# Tuning an antibody against Sesquipedalian, swap by swap

The target is Sesquipedalian, from *Anaeramoeba flamelloides*.

Target sequence (residues named without a prefix): MSQQTKTKTKNETKTKEGYLFRKKVIGWKKNYFCLNGVNLTFYESRENKKLLGTIDISEAHMLPETDEKNSKHSFILTLHLPGGKSIKVSTDTQFNRDLWMKHIEENQEQTSEEN

Starting antibody Fv (heavy chain H: and light chain L:, each numbered sequentially): VH: EVQLQESGPSLVKPSQTLSLTCSVTGDSITSGAISWIRKFPGNKLEYMGYILYSGSPYYHPSLKSRISITRDTSKNQYYLQLNSVTTEDTATYYCARLDLDYWGQGTSVTVSS VL: DIVLTQSPATLSVTPGDSVSLSCRASQSVSINLHWYQQKSHESPRLLIKYASTLESGIPSRFSGSGSGTDFTLSINSVETEDFGMYFCQQDSSNPVTFGGGTKLEIK

Predicted starting complex, target first:
């Protein structure tokens, strides 16, 4: 008699969502971000899904910074994109910035393996 | 596939150091970030800390004086060390991916004379 | 530390009942509230992330709602495999914390 063995499949590309503060010319704006594959899309809010932009992160270079002087925007992540473009976001905890970095890196690696 | 498996002693004496290993298969250690969590008798869960793919750890403040989380990139292994244990450290210890979306099976540790 | 208070502590039901489990945070956690199931002798399994997003592979009878301080996990038509412990977890503020759990048991 065989016992059914469940084998964990390789992790699928996971979605990541949540609020991030997006750097504007002056100050920061709280926006709702969704990462699906290499598409990082952001909206006005979770409730008001007015699309503000979509970013291809497949070739993004991540630069984390910590601003110890700013408790609301202490944990900064800059995504440097091809063509000299960038987007800067921040979180109020290191855990949430690190979690965003993890998901972006995993989705970059998984896309490369598939191609 | 990612799989996580905790290992280490099931019995530790008070005042000793608890040392546990989380073995990860199916991933590059450079892309892995691991959390350690424990569940006490009575079903209370406590987040202990994490280590990033860069090697930078974070520790729960209540444990900071006696906890160490490290890794060995050549072995795809992550380590938890908890010094000066007491019977209050009796728990099931889990490693999990950083976002807690996948947990290892857990390993039961009793701290007793 | 953000305290998550789950109620009730134990919920006894018959398969087929629909139930709601409560998690209340001591301060706002926005949508950074997640729900886990833990059956006997198993590891926790993520059910709901970000208050209301169903994790891939989780049956649609599970749903989550709430934001800020008050959150609910709902199970429509409980099945026999659903009995076990349910935990909420926040990662809005350090340290990450868990609720005390709700035990869902057969009546």
């Amino acid at each position: 008699m065989s016992q059914q063995t469940k084998t964990k499949t390789k992790n699928e590309t996971k979605t990541k969502e949540g609020y991030l503060f997006r750097k504007k010319v002056i100050g920061w704006k709280k926006n709702y971000f969704c990462l699906n594959g290499v598409n990082l899309t952001f909206y006005e809010s979770r409730e008001n899904k007015k699309l503000l932009g979509t970013i291809d992160i497949s070739e993004a270079h991540m630069l984390p910074e910590t601003d110890e002087k700013n408790s609301k925007h202490s944990f900064i992540l800059t995504l440097h994109l091809p063509g000299g473009k960038s987007i800067k976001v921040s979180t109020d905890t290191q855990f949430n910035r690190d979690l965003w970095m993890k998901h972006i890196e995993e989705n970059q690696e998984q896309t490369s393996e598939e191609n | 596939e990612v799989q996580l498996q905790e290992s280490g002693p099931s019995l530790v004496k008070p005042s000793q150091t608890l040392s546990l290993t989380c073995s990860v298969t199916g991933d590059s250690i450079t892309s892995g970030a691991i959390s350690w969590i424990r569940k006490f008798p009575g079903n209370k869960l406590e987040y202990m800390g994490y280590i990033l793919y860069s090697g930078s750890p974070y520790y729960h403040p209540s444990l900071k004086s006696r906890i160490s989380i490290t890794r060995d990139t050549s072995k795809n292994q992550y380590y938890l060390q908890l010094n000066s244990v007491t019977t209050e450290d009796t728990a099931t210890y889990y490693c999990a991916r950083l976002d807690l979306d996948y947990w290892g099976q857990g390993t039961s540790v009793t701290v007793s004379s | 530390d953000i305290v998550l208070t789950q109620s009730p502590a134990t919920l006894s039901v018959t398969p087929g009942d629909s139930v709601s489990l409560s998690c209340r945070a001591s301060q706002s956690v926005s949508i950074n509230l997640h729900w886990y199931q833990q059956k006997s002798h198993e590891s926790p399994r993520l059910l709901i992330k970000y208050a209301s997003t169903l994790e891939s592979g989780i049956p649609s009878r599970f749903s989550g709602s709430g934001s800020g301080t008050d959150f609910t996990l709902s199970i429509n038509s409980v099945e026999t495999e659903d009995f076990g412990m349910y935990f909420c977890q926040q990662d809005s503020s350090n340290p990450v914390t868990f609720g005390g759990g709700t035990k869902l048991e057969i009546k």

Every structure and binding outcome here is a computer prediction, and none has been measured.

## Trial 1: Y to F at position H:102

Swapping Y to F at position H:102 is predicted to make the binder far less potent than the baseline, our starting design. The tyrosine, in CDR-H3, has no steady contact with the target. Phenylalanine drops the hydroxyl and rests against the target's K6, T7 and K8. That extra contact doesn't explain the loss, and the tyrosine stays.

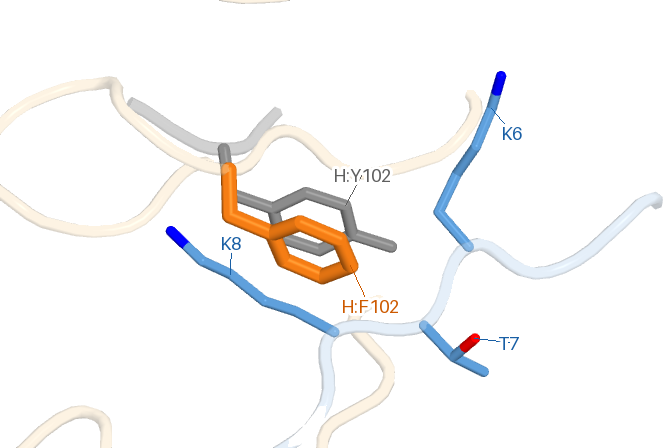
Y to F at position H:102 beside target K6, T7 and K8, with the old side chain gray, the new one orange and the target's residues blue. Each close-up shows one of several predicted models, with close polar atoms joined by dashes; the text goes by what most predictions agree on, which may be fewer bonds.

## Trial 2: S to Q at position L:52

For S to Q at position L:52, the predicted call is improved binding. This CDR-L2 serine hydrogen bonds to R46 in a target loop, whereas glutamine lies against that arginine. The longer side chain may cover enough of R46 to outweigh the lost bond. L:Q52 joins the baseline.

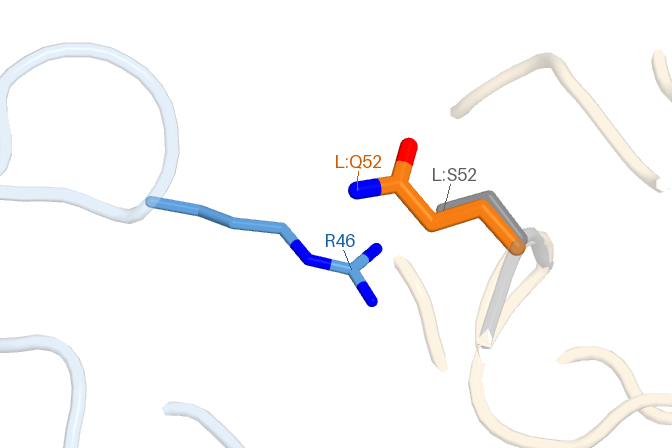
S to Q at position L:52, shown with target R46.

## Trial 3: D to V at position L:91

Against the baseline, D to V at position L:91 is predicted to leave a much poorer binder. The aspartate, in CDR-L3, sits against F95 on a target helix, and its backbone hydrogen bonds to N96. With valine, the model cannot place the binder reliably. A greasy residue might seem a natural neighbor for phenylalanine, but this spot may depend on aspartate's charge or shape. We keep L:D91.

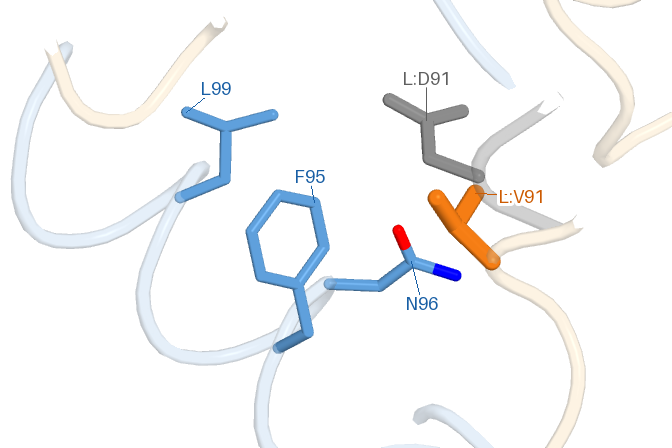
Position L:91 going from D to V, near target F95, N96 and L99.

## Trial 4: Y to L at position L:50

Modeling suggests that the binder roughly retains its affinity after Y to L at position L:50. This CDR-L2 tyrosine hydrogen bonds to K16 and lies on E17, both in a target strand, while its backbone bonds to R46. Leucine keeps the E17 and R46 contacts but loses the bond to K16.

The pose also shifts, parting L:I31 from Y32 and breaking the bond from L:T53 to E17. A hydrophobic side chain of suitable size apparently does enough here, but with no gain the baseline keeps tyrosine.

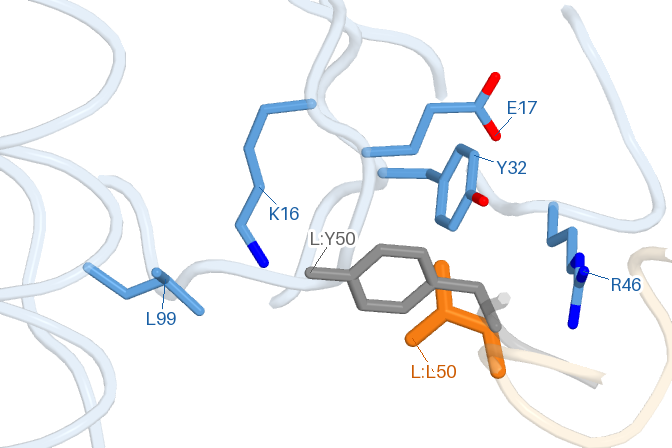
Y to L at position L:50, with target residues including K16, E17 and R46.

## Trial 5: L to Y at position H:52

The swap of L to Y at position H:52 enhances predicted affinity. Leucine in this CDR-H2 position touches D98 on the target helix, and tyrosine extends the contact to M101. Neighboring H:Y53 now meets E105, although L:V96 loses touch with F95. Aromatic rings pair well with methionine, and the broader coverage of the helix plausibly accounts for the gain. H:Y52 is carried forward.

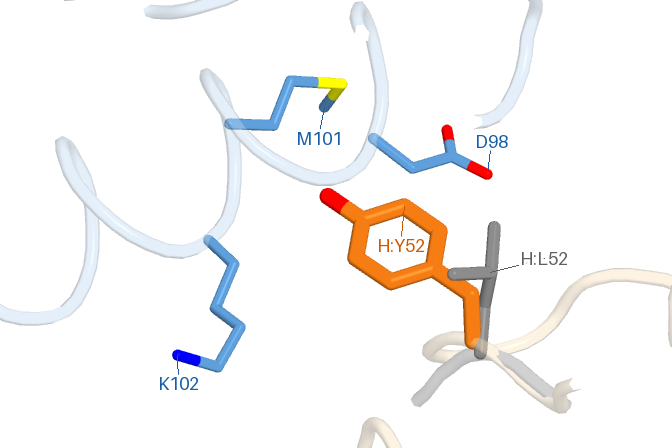
L to Y at position H:52, alongside target D98, M101 and K102.

## Trial 6: T to N at position H:30

Next comes T to N at position H:30, with no net effect on predicted binding. The CDR-H1 threonine has no lasting partner on the target, while asparagine touches E106. A small contact between polar side chains may be worth little more than the water it displaces. The baseline is unchanged.

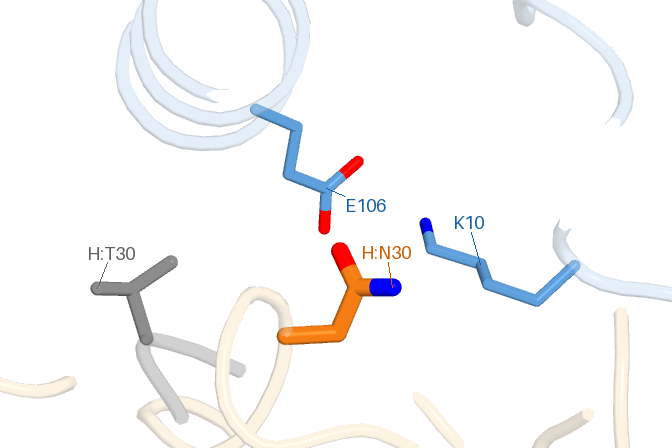
T to N at position H:30 near target K10 and E106, with the old binder overlaid on the new pose.

## Trial 7: L to Y at position H:98

Swapping L to Y at position H:98 is predicted to cut potency sharply. This CDR-H3 leucine nestles among the target's F95, D98, L99 and K102, and the tyrosine version yields no trustworthy complex. The likely reason is fit: a site that closely matches leucine may have no room for a long, rigid ring with a polar tip. Leucine stays.

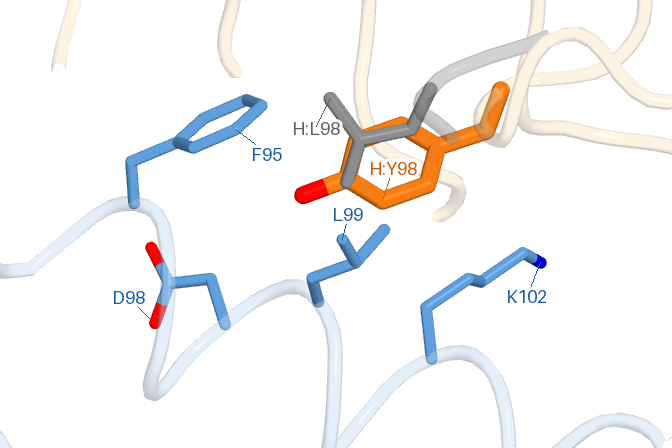
L to Y at position H:98, among target F95, D98, L99 and K102.

## Trial 8: Y to W at position L:50

For Y to W at position L:50, the predicted call is greatly weakened binding. In the current baseline, tyrosine hydrogen bonds to K16 and to the backbone of E17. Tryptophan lies against both residues without making those bonds, though its backbone still bonds to R46.

The pose moves, H:Y52 bonds to the K102 backbone, and L:V96 regains F95. Since leucine was tolerated without the K16 bond, tryptophan's bulk is a likelier culprit than that bond's absence. The swap is dropped.

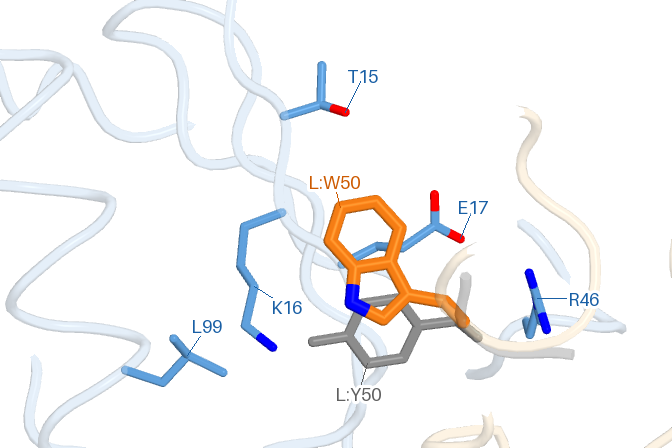
Y to W at position L:50, with nearby target residues including K16, E17 and R46.

## Trial 9: T to D at position L:53

Compared with the baseline, T to D at position L:53 is predicted to give a far poorer binder. The CDR-L2 threonine rests on E17 and hydrogen bonds to both E17 and R46. With aspartate, no dependable binding pose emerges. A neutral hydroxyl can serve both an acid and a base, whereas a carboxylate might attract R46 but would probably repel E17. We keep threonine.

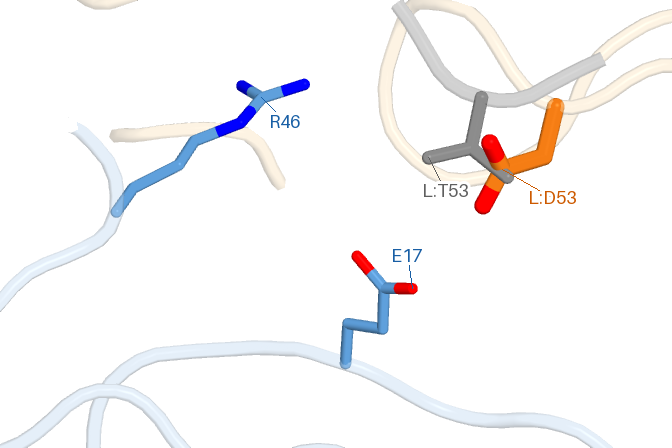
T to D at position L:53, next to target E17 and R46.

## Trial 10: T to R at position H:30

Modeling suggests that affinity holds about steady after T to R at position H:30. Where threonine has no stable contact, arginine just grazes E109. Elsewhere, H:S31 meets E106, and H:Y52 leans on K102 and bonds to its backbone. With asparagine and arginine both making little difference, this position looks peripheral, and threonine remains.

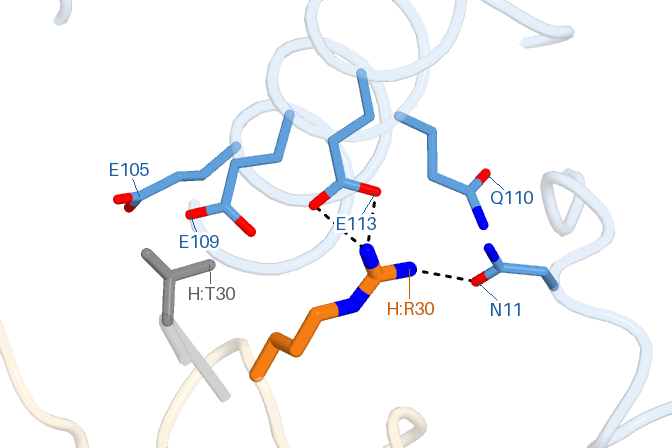
T to R at position H:30, with target residues including E105, E109 and E113.

## Trial 11: Y to N at position L:50

The swap of Y to N at position L:50 greatly reduces predicted affinity. Tyrosine links K16, E17 and R46, but with asparagine the model finds no convincing arrangement. Asparagine can form hydrogen bonds, yet it is short and probably lacks the nonpolar surface that tyrosine and leucine lay on E17. The baseline stands.

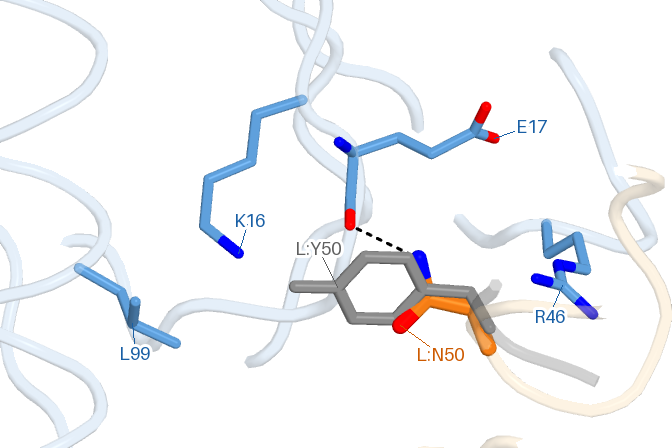
Y to N at position L:50, near target K16, E17, R46 and L99.

## Trial 12: Y to K at position L:50

Now we try Y to K at position L:50, and the predicted result is severe impairment. Again, tyrosine's well-defined contacts give way to an uncertain pose. Lysine could in principle pair with E17, but it also brings positive charge near K16 and R46. Taken together, the swaps here suggest a need for an uncharged, largely nonpolar side chain smaller than tryptophan. Tyrosine is retained.

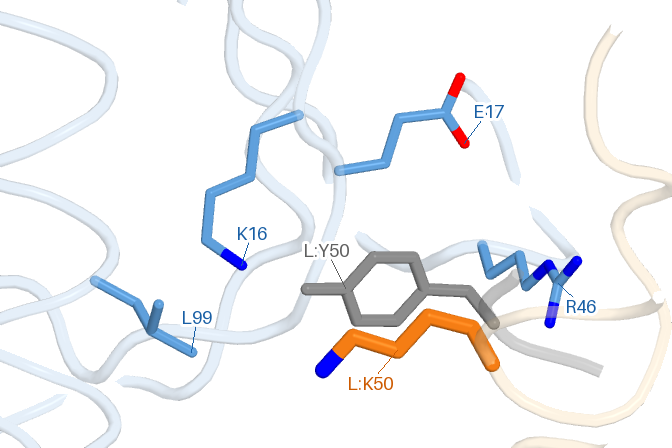
Y to K at position L:50, shown with target K16, E17, R46 and L99.

## Trial 13: S to G at position L:56

Swapping S to G at position L:56 is predicted to leave the binder about equally potent. Neither residue holds a steady target contact from this spot in CDR-L2. The pose shifts, letting H:Y52 lie against K102 and hydrogen bond to its backbone and to E105. Those distant additions bring no clear benefit, so serine stays.

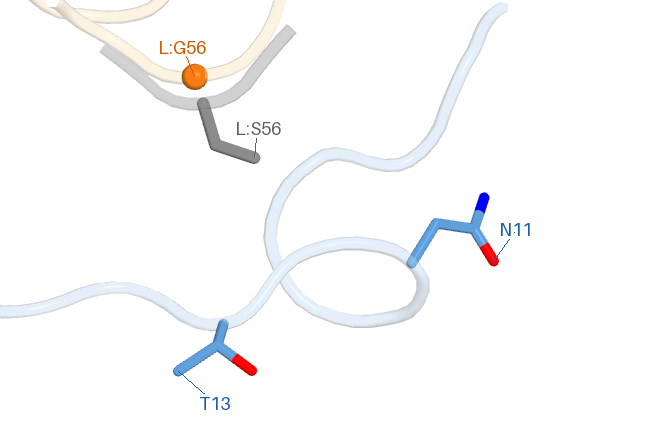
S to G at position L:56, with target N11 and T13.

## Trial 14: Y to R at position H:52

For Y to R at position H:52, the predicted call is weakened binding. Tyrosine covers D98 and M101. Arginine stays against D98 and forms a salt bridge with it, but gives up M101, while L:V96 returns to F95. Leucine also missed M101 and also trailed tyrosine, which suggests that reaching the methionine matters more than pairing with the acid. We keep H:Y52.

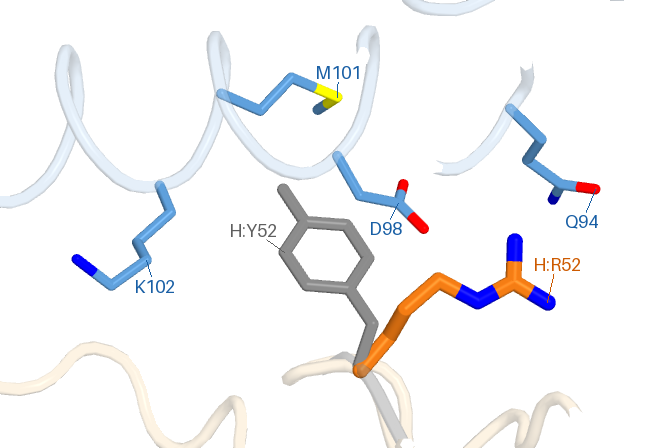
Y to R at position H:52, with target Q94, D98, M101 and K102.

## Trial 15: L to T at position H:98

Against the baseline, L to T at position H:98 is predicted to leave a much poorer binder. Of leucine's partners, threonine keeps only F95, losing D98, L99 and K102. New contacts from H:Y52 to K102 and from L:V96 to F95 don't make up for it. Threonine seems to underfill the site that tyrosine seemed to overfill, so leucine remains.

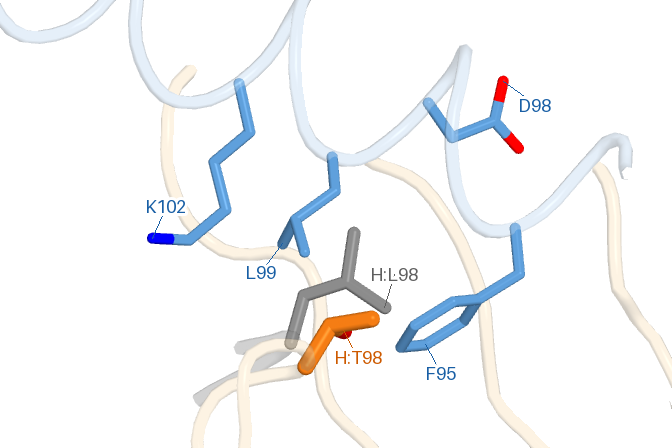
L to T at position H:98, surrounded by target F95, D98, L99 and K102.

## Trial 16: D to S at position L:91

Modeling suggests that the binder loses affinity after D to S at position L:91. Serine preserves both the F95 contact and the backbone bond to N96. Elsewhere, H:Y52 picks up K102 and E105, while L:Y50 loses its bond to the E17 backbone.

The local contacts don't account for the drop. Both valine and serine remove the negative charge, so it may be helping, perhaps by organizing the binder's own loops. Aspartate stays.

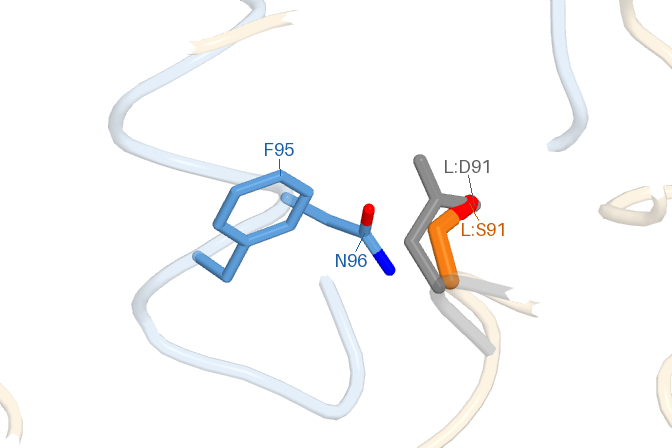
D to S at position L:91, beside target F95 and N96.

## Trial 17: R to E at position H:97

The swap of R to E at position H:97 enhances predicted affinity. The CDR-H3 arginine sits close to the target's K102, positive against positive. Glutamate forms salt bridges with both K102 and K8, though it is itself near the acidic E106.

H:V2 also gains a backbone-to-backbone bond with K8, and L:K49 bonds to T15. Meanwhile H:Y53 leaves E105, and L:Y50 loses its bond to the E17 backbone. Turning repulsion into attraction probably drives the gain, and H:E97 enters the baseline.

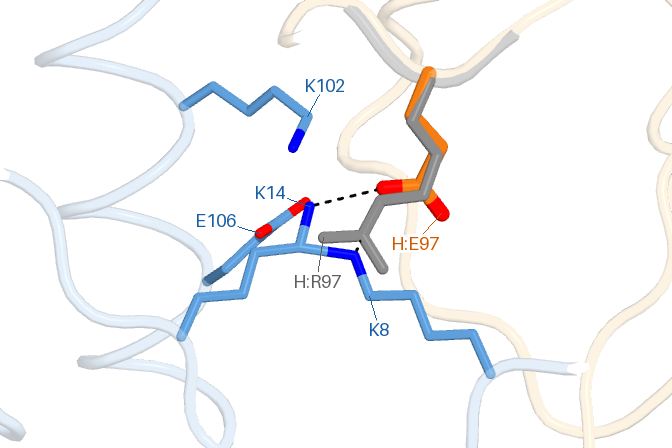
R to E at position H:97, with target K8, K14, K102 and E106.

## The resulting design

The best design combines S to Q at position L:52, L to Y at position H:52 and R to E at position H:97. Its interface is modeled with confidence, and its predicted binding is far better than the starting antibody's.

Final sequence: VH: EVQLQESGPSLVKPSQTLSLTCSVTGDSITSGAISWIRKFPGNKLEYMGYIYYSGSPYYHPSLKSRISITRDTSKNQYYLQLNSVTTEDTATYYCAELDLDYWGQGTSVTVSS VL: DIVLTQSPATLSVTPGDSVSLSCRASQSVSINLHWYQQKSHESPRLLIKYAQTLESGIPSRFSGSGSGTDFTLSINSVETEDFGMYFCQQDSSNPVTFGGGTKLEIK

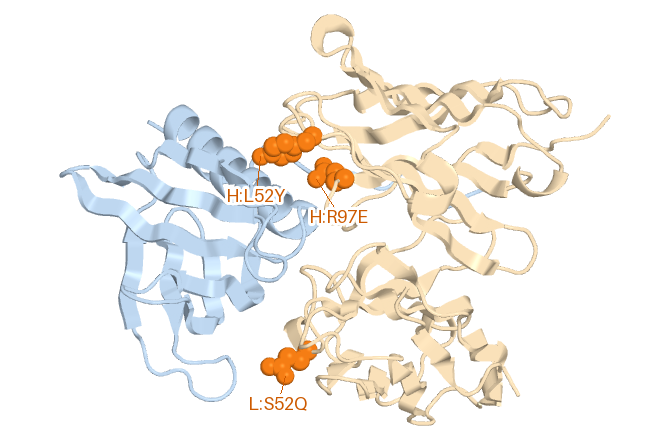
The whole final complex, with the target pale blue, the binder pale orange and the side chains that differ from the start as orange spheres.

## What this target wants

Along the target helix, the predictions favor well-fitted packing. Leucine at H:98 sits among F95, D98, L99 and K102, and both tyrosine and threonine cost a great deal there. Tyrosine at H:52 spans D98 and M101, and aspartate is preferred over valine or serine at L:91, beside F95.

Facing the target's lysines, they favor acids. H:E97 pairs with K8 and K102, and H:D99 and H:D101 pair with K14, although those aspartates were never varied. Nearby, H:102 does best keeping its tyrosine, whose hydroxyl may matter: in the final model this residue hydrogen bonds to the K6 backbone.

At the mixed-charge patch of K16, E17 and R46, they favor neutral side chains: tyrosine or leucine at L:50, glutamine at L:52 and threonine at L:53. They argue against aspartate at L:53 and against tryptophan, asparagine or lysine at L:50. Swaps at the outlying H:30 and L:56 offer little, so the predictions favor preserving the close fit at H:98 and L:50 and matching the charges around CDR-H3.